The target is Mannose-6-phosphate isomerase type II C-terminal domain-containing protein.

Target sequence: MLIPDAWRKTPKHRSPWGYYQILTDMPDHRIRRIVVYPGQSLSYQRHFHRSEHWYVIQGYAAVIKNGIGYALSQGKAIDLPVECWHRISNQGKENLVFIEIQTGDNFSDNDIERAEDDYGRV

Starting minibinder sequence: MSEEDREKFERVVAALGAFLRFYREEMGADLAELSRAALNFVENNPDEIPEGYRDFFEYVVKNIERFKTPEDLRRAAERYLEEKARQ

This is the structural model for those sequences.
Amino acid sequence: MLIPDAWRKTPKHRSPWGYYQILTDMPDHRIRRIVVYPGQSLSYQRHFHRSEHWYVIQGYAAVIKNGIGYALSQGKAIDLPVECWHRISNQGKENLVFIEIQTGDNFSDNDIERAEDDYGRV
Amino acid sequence: MSEEDREKFERVVAALGAFLRFYREEMGADLAELSRAALNFVENNPDEIPEGYRDFFEYVVKNIERFKTPEDLRRAAERYLEEKARQ
């Protein structure tokens, strides 16, 4: 089966931890496919104008939700309500791939509060 | 025990190690808070802990002072698996 051209052309937004692709971007929701490289994690962050739903496609996710740890195998999911502190990390040897569904009215970078190095330096 | 369960166990142990490191290093958790975090991890991830391996995590909760790094936890898990294989 040939791979559709749209999949080959979907832009990747790269970071040292991995990359993401925007699959849908609408006024009331945004959907991303997120890839986290082995041993990497995203920042511990929260949002004031959106909630998120994460569904694991491949690998194993170590998730922190409001300071509580969850382990998500393939096919498992977690809801991250508005203002919820959250971080996902990949403790495995293969890529972690998950779908993120954002709902709300602001998906821009100005709605991101990160717990930068304050937690890691104390 | 099956190889699938062993691999799943090792992955959950790695996740717990990461969570305890986070609580210690980023949240400044003391031993009582780490024990509570480990207990909460066990209670919130029942489907990820293979049947018959829960006693390892209960041991970790009760002996949290012995697990200062993810490597301490990984070594204890390796010894647990060796002991389990002899049974």

All structures and outcomes described here were predicted by computation, and none was verified by measurement.

## Mutant 1

Asn45→His/Asp47→Glu/Glu48→Pro, in the binder's second helix, ranked worse than the starting design. Neither sequence could be placed reliably on the target, so contacts offered no explanation, although proline often disrupts a helix. The start remained the working design.

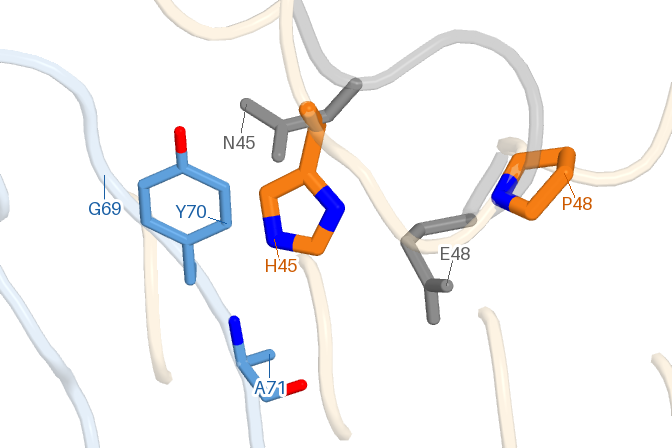
Asn45→His and Glu48→Pro near target Gly69, Tyr70 and Ala71, with the old binder laid onto the new pose, old side chains gray, new ones orange and target residues blue. Only one of the repeated predictions is pictured each time, with dashes for its possible hydrogen bonds; the description keeps to bonds found in a majority of the models.

## Mutant 2

Glu25→Met, in the first helix, left the ranking about the same. Trading a charge for a hydrophobic side chain did not settle the binder's position, and the substitution was dropped.

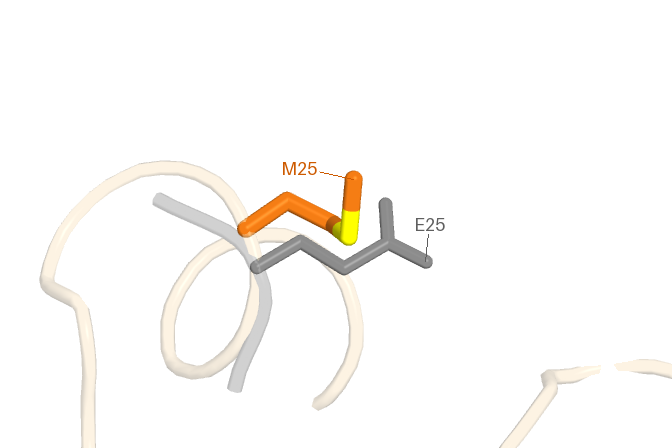
Glu25→Met, with no target residue near enough to be drawn.

## Mutant 3

Glu48→Asp gave a poorer predicted binder. It kept the negative charge on a shorter side chain that is less suited to helices, but with the pose still uncertain, no particular contact could be blamed.

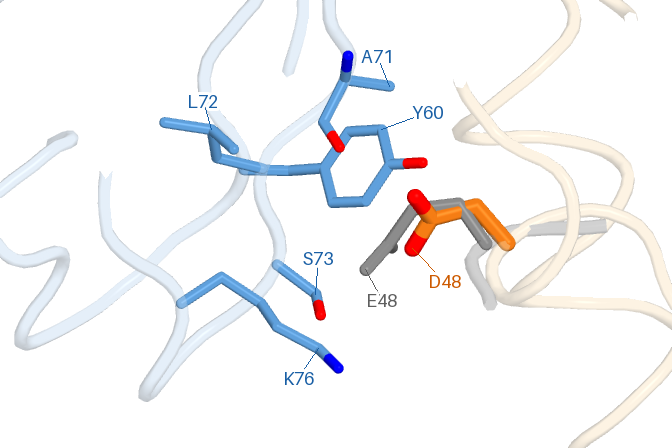
Glu48→Asp near target Tyr60, Ala71, Leu72, Ser73 and Lys76.

## Mutant 4

Asn45→Phe ranked worse. An aromatic ring replaced a small amide able to donate and accept hydrogen bonds. No dependable interface emerged to show whether bulk or lost polarity mattered.

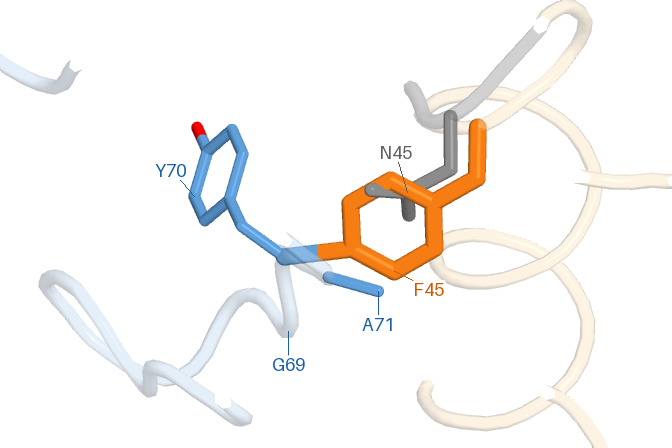
Asn45→Phe near target Gly69, Tyr70 and Ala71.

## Mutant 5

Glu26→Thr/Glu48→Tyr was a poorer predicted binder. It removed an acidic side chain from each of the first two helices, and the pose stayed unresolved. Every mutant that had replaced Glu48 so far had ranked worse.

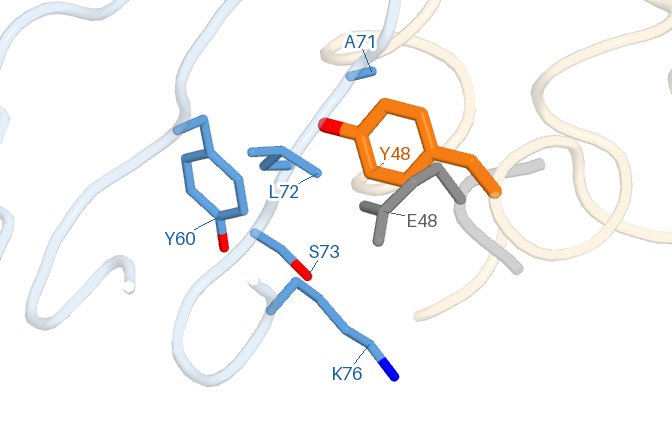
Glu48→Tyr near target Tyr60, Ala71, Leu72, Ser73 and Lys76.

## Mutant 6

Arg11→Asn ranked far better and became the working design. The binder now adopted a well-defined pose, with Asn11 in its first helix resting against target Tyr60. A compact, neutral side chain may have fitted beside that ring where the long, charged arginine could not.

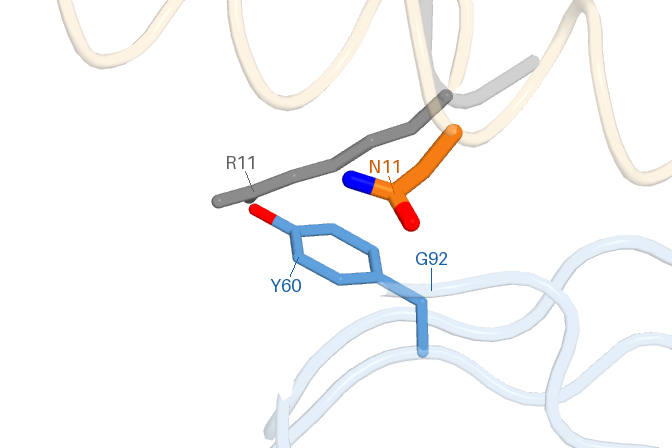
Arg11→Asn with target Tyr60 and Gly92.

## Mutant 7

Ala15→Tyr/Ala18→Lys/Phe19→Tyr ranked far worse, and the defined pose was lost. In the working design, Ala15 lay against target Ala62, Ala18 against target Gln91, and Phe19 across target Ile64 and Gly67 to Gly69. Enlarging the closely fitted alanines may have crowded the interface, but no substitution was tested alone.

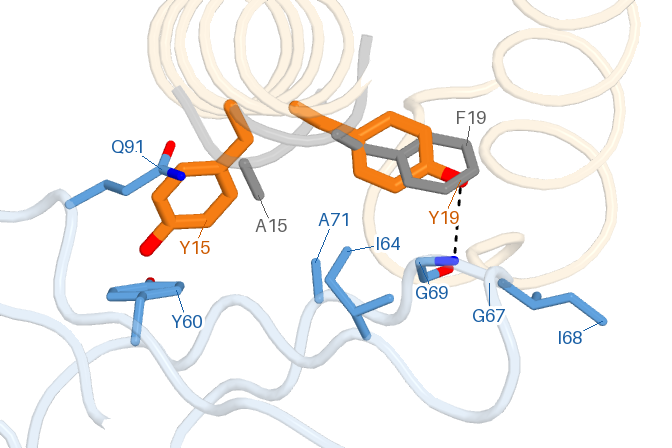
Ala15→Tyr and Phe19→Tyr near target Tyr60, Ile64, Gly67 to Gly69, Ala71 and Gln91.

## Mutant 8

Phe19→Tyr/Phe41→Met/Glu48→Arg was a far poorer predicted binder, with no reliable placement. Binder Phe41 had covered target Gly69, while Glu48 had touched target Ala71 and Leu72 and hydrogen-bonded to both the side chain and backbone of target Ser73. Losing the flat ring or reversing the charge could each have been costly, though the causes could not be separated.

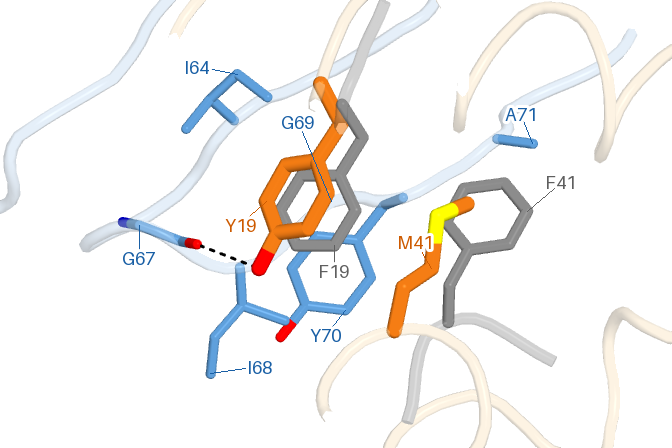
Phe19→Tyr and Phe41→Met near target Ile64 and Gly67 to Ala71.

## Mutant 9

Phe22→Met ranked worse and was discarded. In the first helix, Phe22 had reached both Tyr44 and Ile64 of the target, whereas methionine kept only Ile64. A broad aromatic ring seemed to span these residues better than a flexible chain.

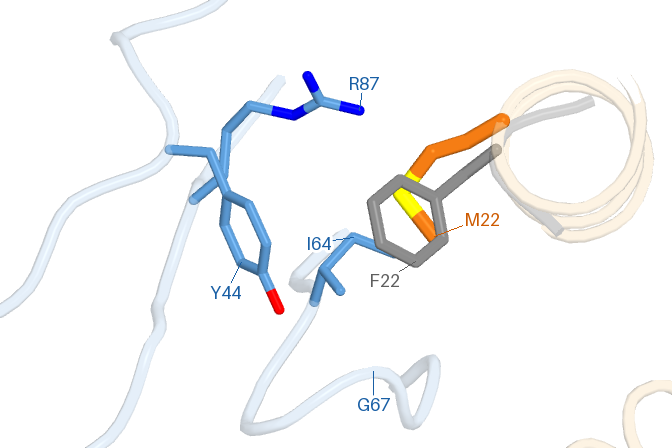
Phe22→Met with target Tyr44, Ile64, Gly67 and Arg87.

## Mutant 10

Ala18→Phe/Phe19→Tyr was a better predicted binder and became the working design. Where Ala18 had met only target Gln91, Phe18 also reached Ala62, Ile64, Arg87 and Ser89, apparently filling unused space over the target's strands. Tyr19 kept the old ring's contacts and added a hydrogen bond to the backbone of target Gly67.

Either substitution could have driven the gain. Tyr19's presence here suggested that it was not, by itself, the problem in mutants 7 and 8.

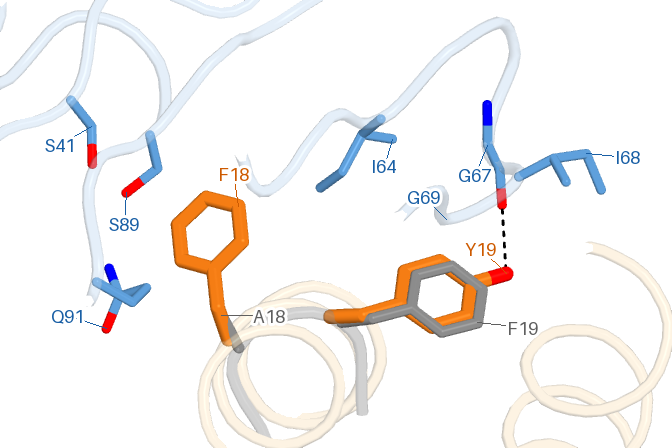
Ala18→Phe and Phe19→Tyr with target Ile64, Gly67 to Gly69, Ser89 and Gln91.

## Mutant 11

Lys8→Arg ranked about the same and was not kept. The first-helix lysine had only grazed target Tyr60 and Ser73. Arginine lay more fully against Tyr60, but binder Glu48 lost its contact with target Leu72, perhaps offsetting any benefit.

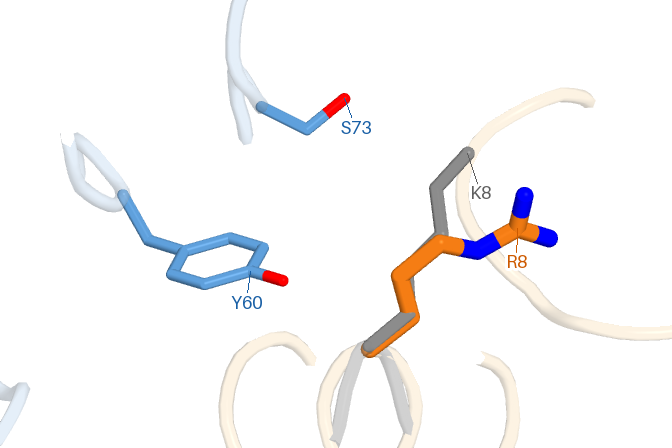
Lys8→Arg with target Tyr60 and Ser73.

## Mutant 12

Glu10→Met/Asn44→Ile/Pro46→Ala ranked better, and all three were carried forward. Binder Asn44 had only brushed target Ile68, Gly69 and Tyr70, while Ile44 settled against Tyr70, a suitable partner for a hydrophobic side chain. Elsewhere, binder Ala15 gained contact with target Ala71, and Glu48 formed a salt bridge with target Lys76.

Positions 10 and 46 made no lasting target contact before or after. Removing the proline may have steadied the second helix, so the credit could not go to Ile44 alone.

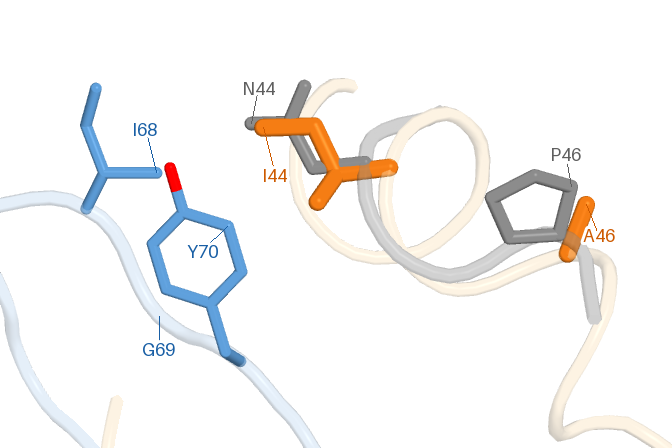
Asn44→Ile and Pro46→Ala with target Ile68, Gly69 and Tyr70.

## Mutant 13

Ala14→Gly/Phe22→Tyr made no appreciable difference to the ranking and was set aside. Binder position 14 skimmed target Gln91 with either residue. Tyr22 preserved the ring's contacts with target Tyr44 and Ile64 and also reached Gly67.

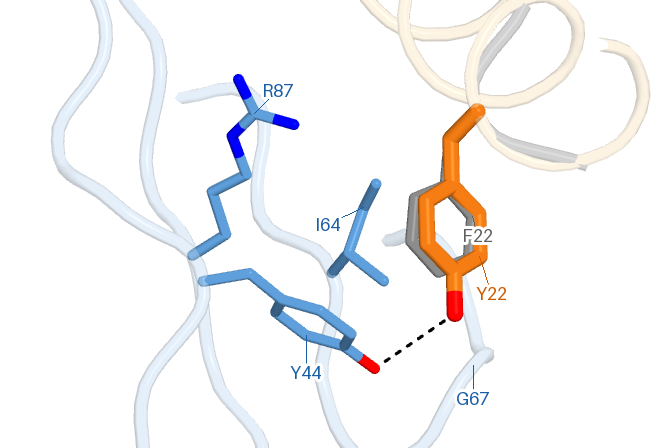
Phe22→Tyr with target Tyr44, Ile64, Gly67 and Arg87.

## Mutant 14

Phe22→Tyr alone ranked level with the working design, which stayed unchanged. The added contact with target Gly67 recurred without benefit. Taken with the methionine result, this suggested that the ring mattered and the hydroxyl was optional.

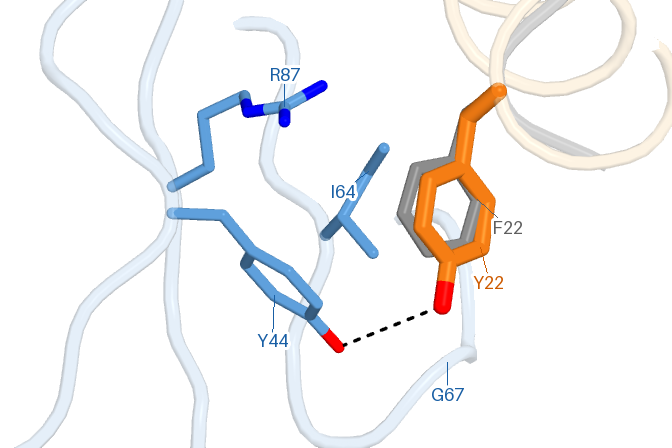
The single substitution Phe22→Tyr with target Tyr44, Ile64, Gly67 and Arg87.

## Mutant 15

Ala14→Gly alone also ranked about the same, and alanine was retained. Both residues made only glancing contact with target Gln91, so the methyl group appeared to contribute little.

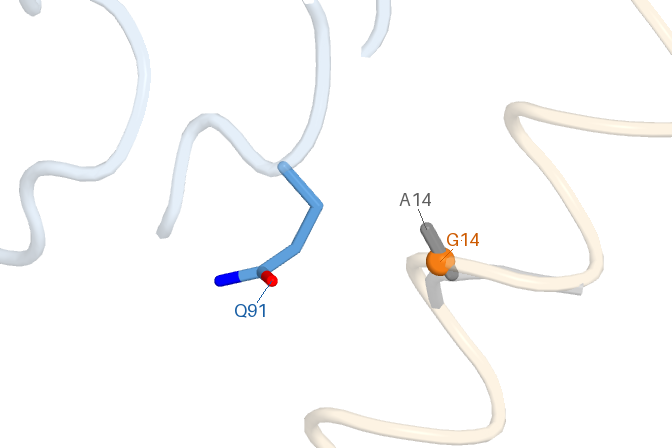
Ala14→Gly beside target Gln91.

## Mutant 16

Lys8→Arg/Phe22→Tyr was neither a better nor a poorer predicted binder, and was not adopted. Arg8 again leaned on target Tyr60, and Tyr22 now added a hydrogen bond to target Tyr44. Such a bond may bring little when it merely replaces bonds to water.

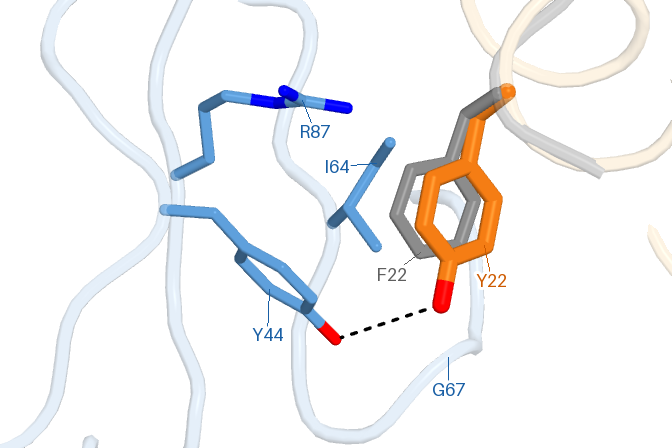
Phe22→Tyr, from the double mutant, with target Tyr44, Ile64, Gly67 and Arg87.

## Mutant 17

Tyr23→Gln/Asn40→Gln/Pro70→Lys ranked better and became the working design. Tyr23 had scarcely met target Gly67, whereas Gln23 hydrogen-bonded to its backbone. The longer Gln40 turned a marginal contact with target Ile68 into a close one. In the fourth helix, Lys70 hydrogen-bonded to target Gln91, where proline had made no stable contact.

These flexible polar side chains plausibly suited the rim of the interface, though their individual effects were unknown. The gain came despite binder Arg21 approaching the like-charged target Arg121.

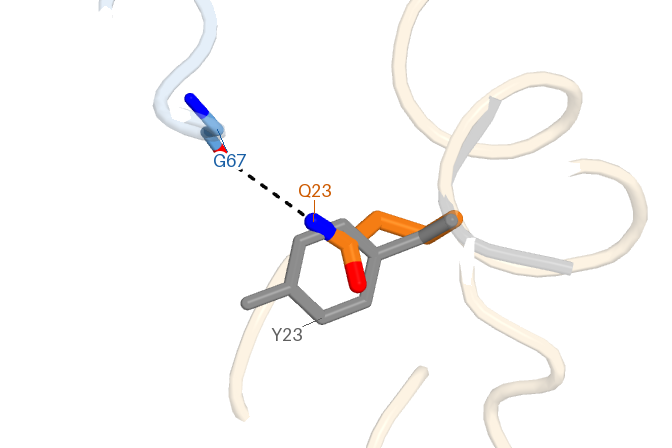
Tyr23→Gln beside target Gly67.

## Mutant 18

Asn11→Val/Gln40→Phe/Asn45→Glu ranked far worse, and the pose became uncertain. Asn11 had rested on target Tyr60 and Gln40 on target Ile68. Asn45 had lain against target Tyr70 and Ala71 while hydrogen-bonding to the backbone of Gly69 and Ala71. Glutamate lacks the amide's hydrogen-bond donor, a plausible cause, but the other substitutions may also have contributed.

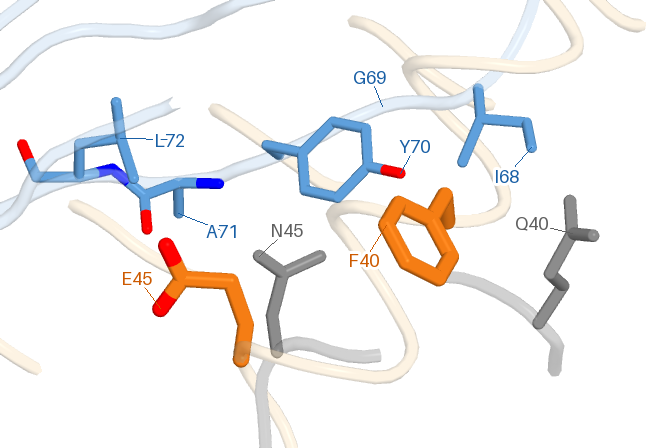
Gln40→Phe and Asn45→Glu near target Ile68 to Leu72, with the mutant laid onto the earlier design's pose.

## The final design

Mutant 17 was the best overall, combining the substitutions of mutants 6, 10, 12 and 17. It ranked far better than the start and had a confidently predicted interface.

Final sequence: MSEEDREKFMNVVAALGFYLRFQREEMGADLAELSRAALQFVEINADEIPEGYRDFFEYVVKNIERFKTKEDLRRAAERYLEEKARQ

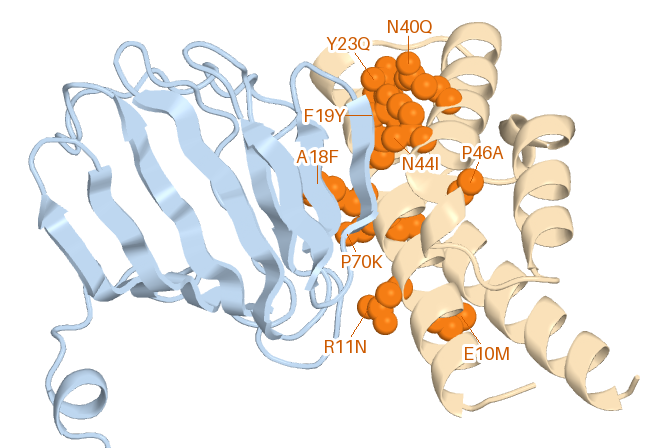
The whole final complex, with the target pale blue, the binder pale orange and side chains that differ from the start as orange spheres.

## What the target wants

The predictions favored a binder whose first two helices carried most of the interface. On the first, they favored compact Asn11 against target Tyr60, small Ala15 against target Ala62 and Ala71, and aromatic rings at 18, 19 and 22. Phe18 covered the surface around target Ile64 and Ser89, Tyr19 bonded to the backbone of target Gly67, and either phenylalanine or tyrosine at 22 spanned target Tyr44 and Ile64.

On the second helix, the favored design placed Phe41 over target Gly69 and hydrophobic Ile44 on target Tyr70. Asn45 supplied an amide for the target backbone at Gly69 and Ala71, and Glu48 an acid for target Ser73 and Lys76. Around the rim, binder Asp47 and Glu26 formed salt bridges with target Lys76 and Arg87, respectively, while Gln23, Gln40 and Lys70 added further contacts.

The predictions argued against arginine at binder position 11, methionine at 22, and replacing Asn45 or Glu48, although the single substitutions at 45 and 48 were tested before a clear pose existed. Bulk at 15, lysine at 18 and loss of the ring at 41 were suspect only as parts of combined mutants.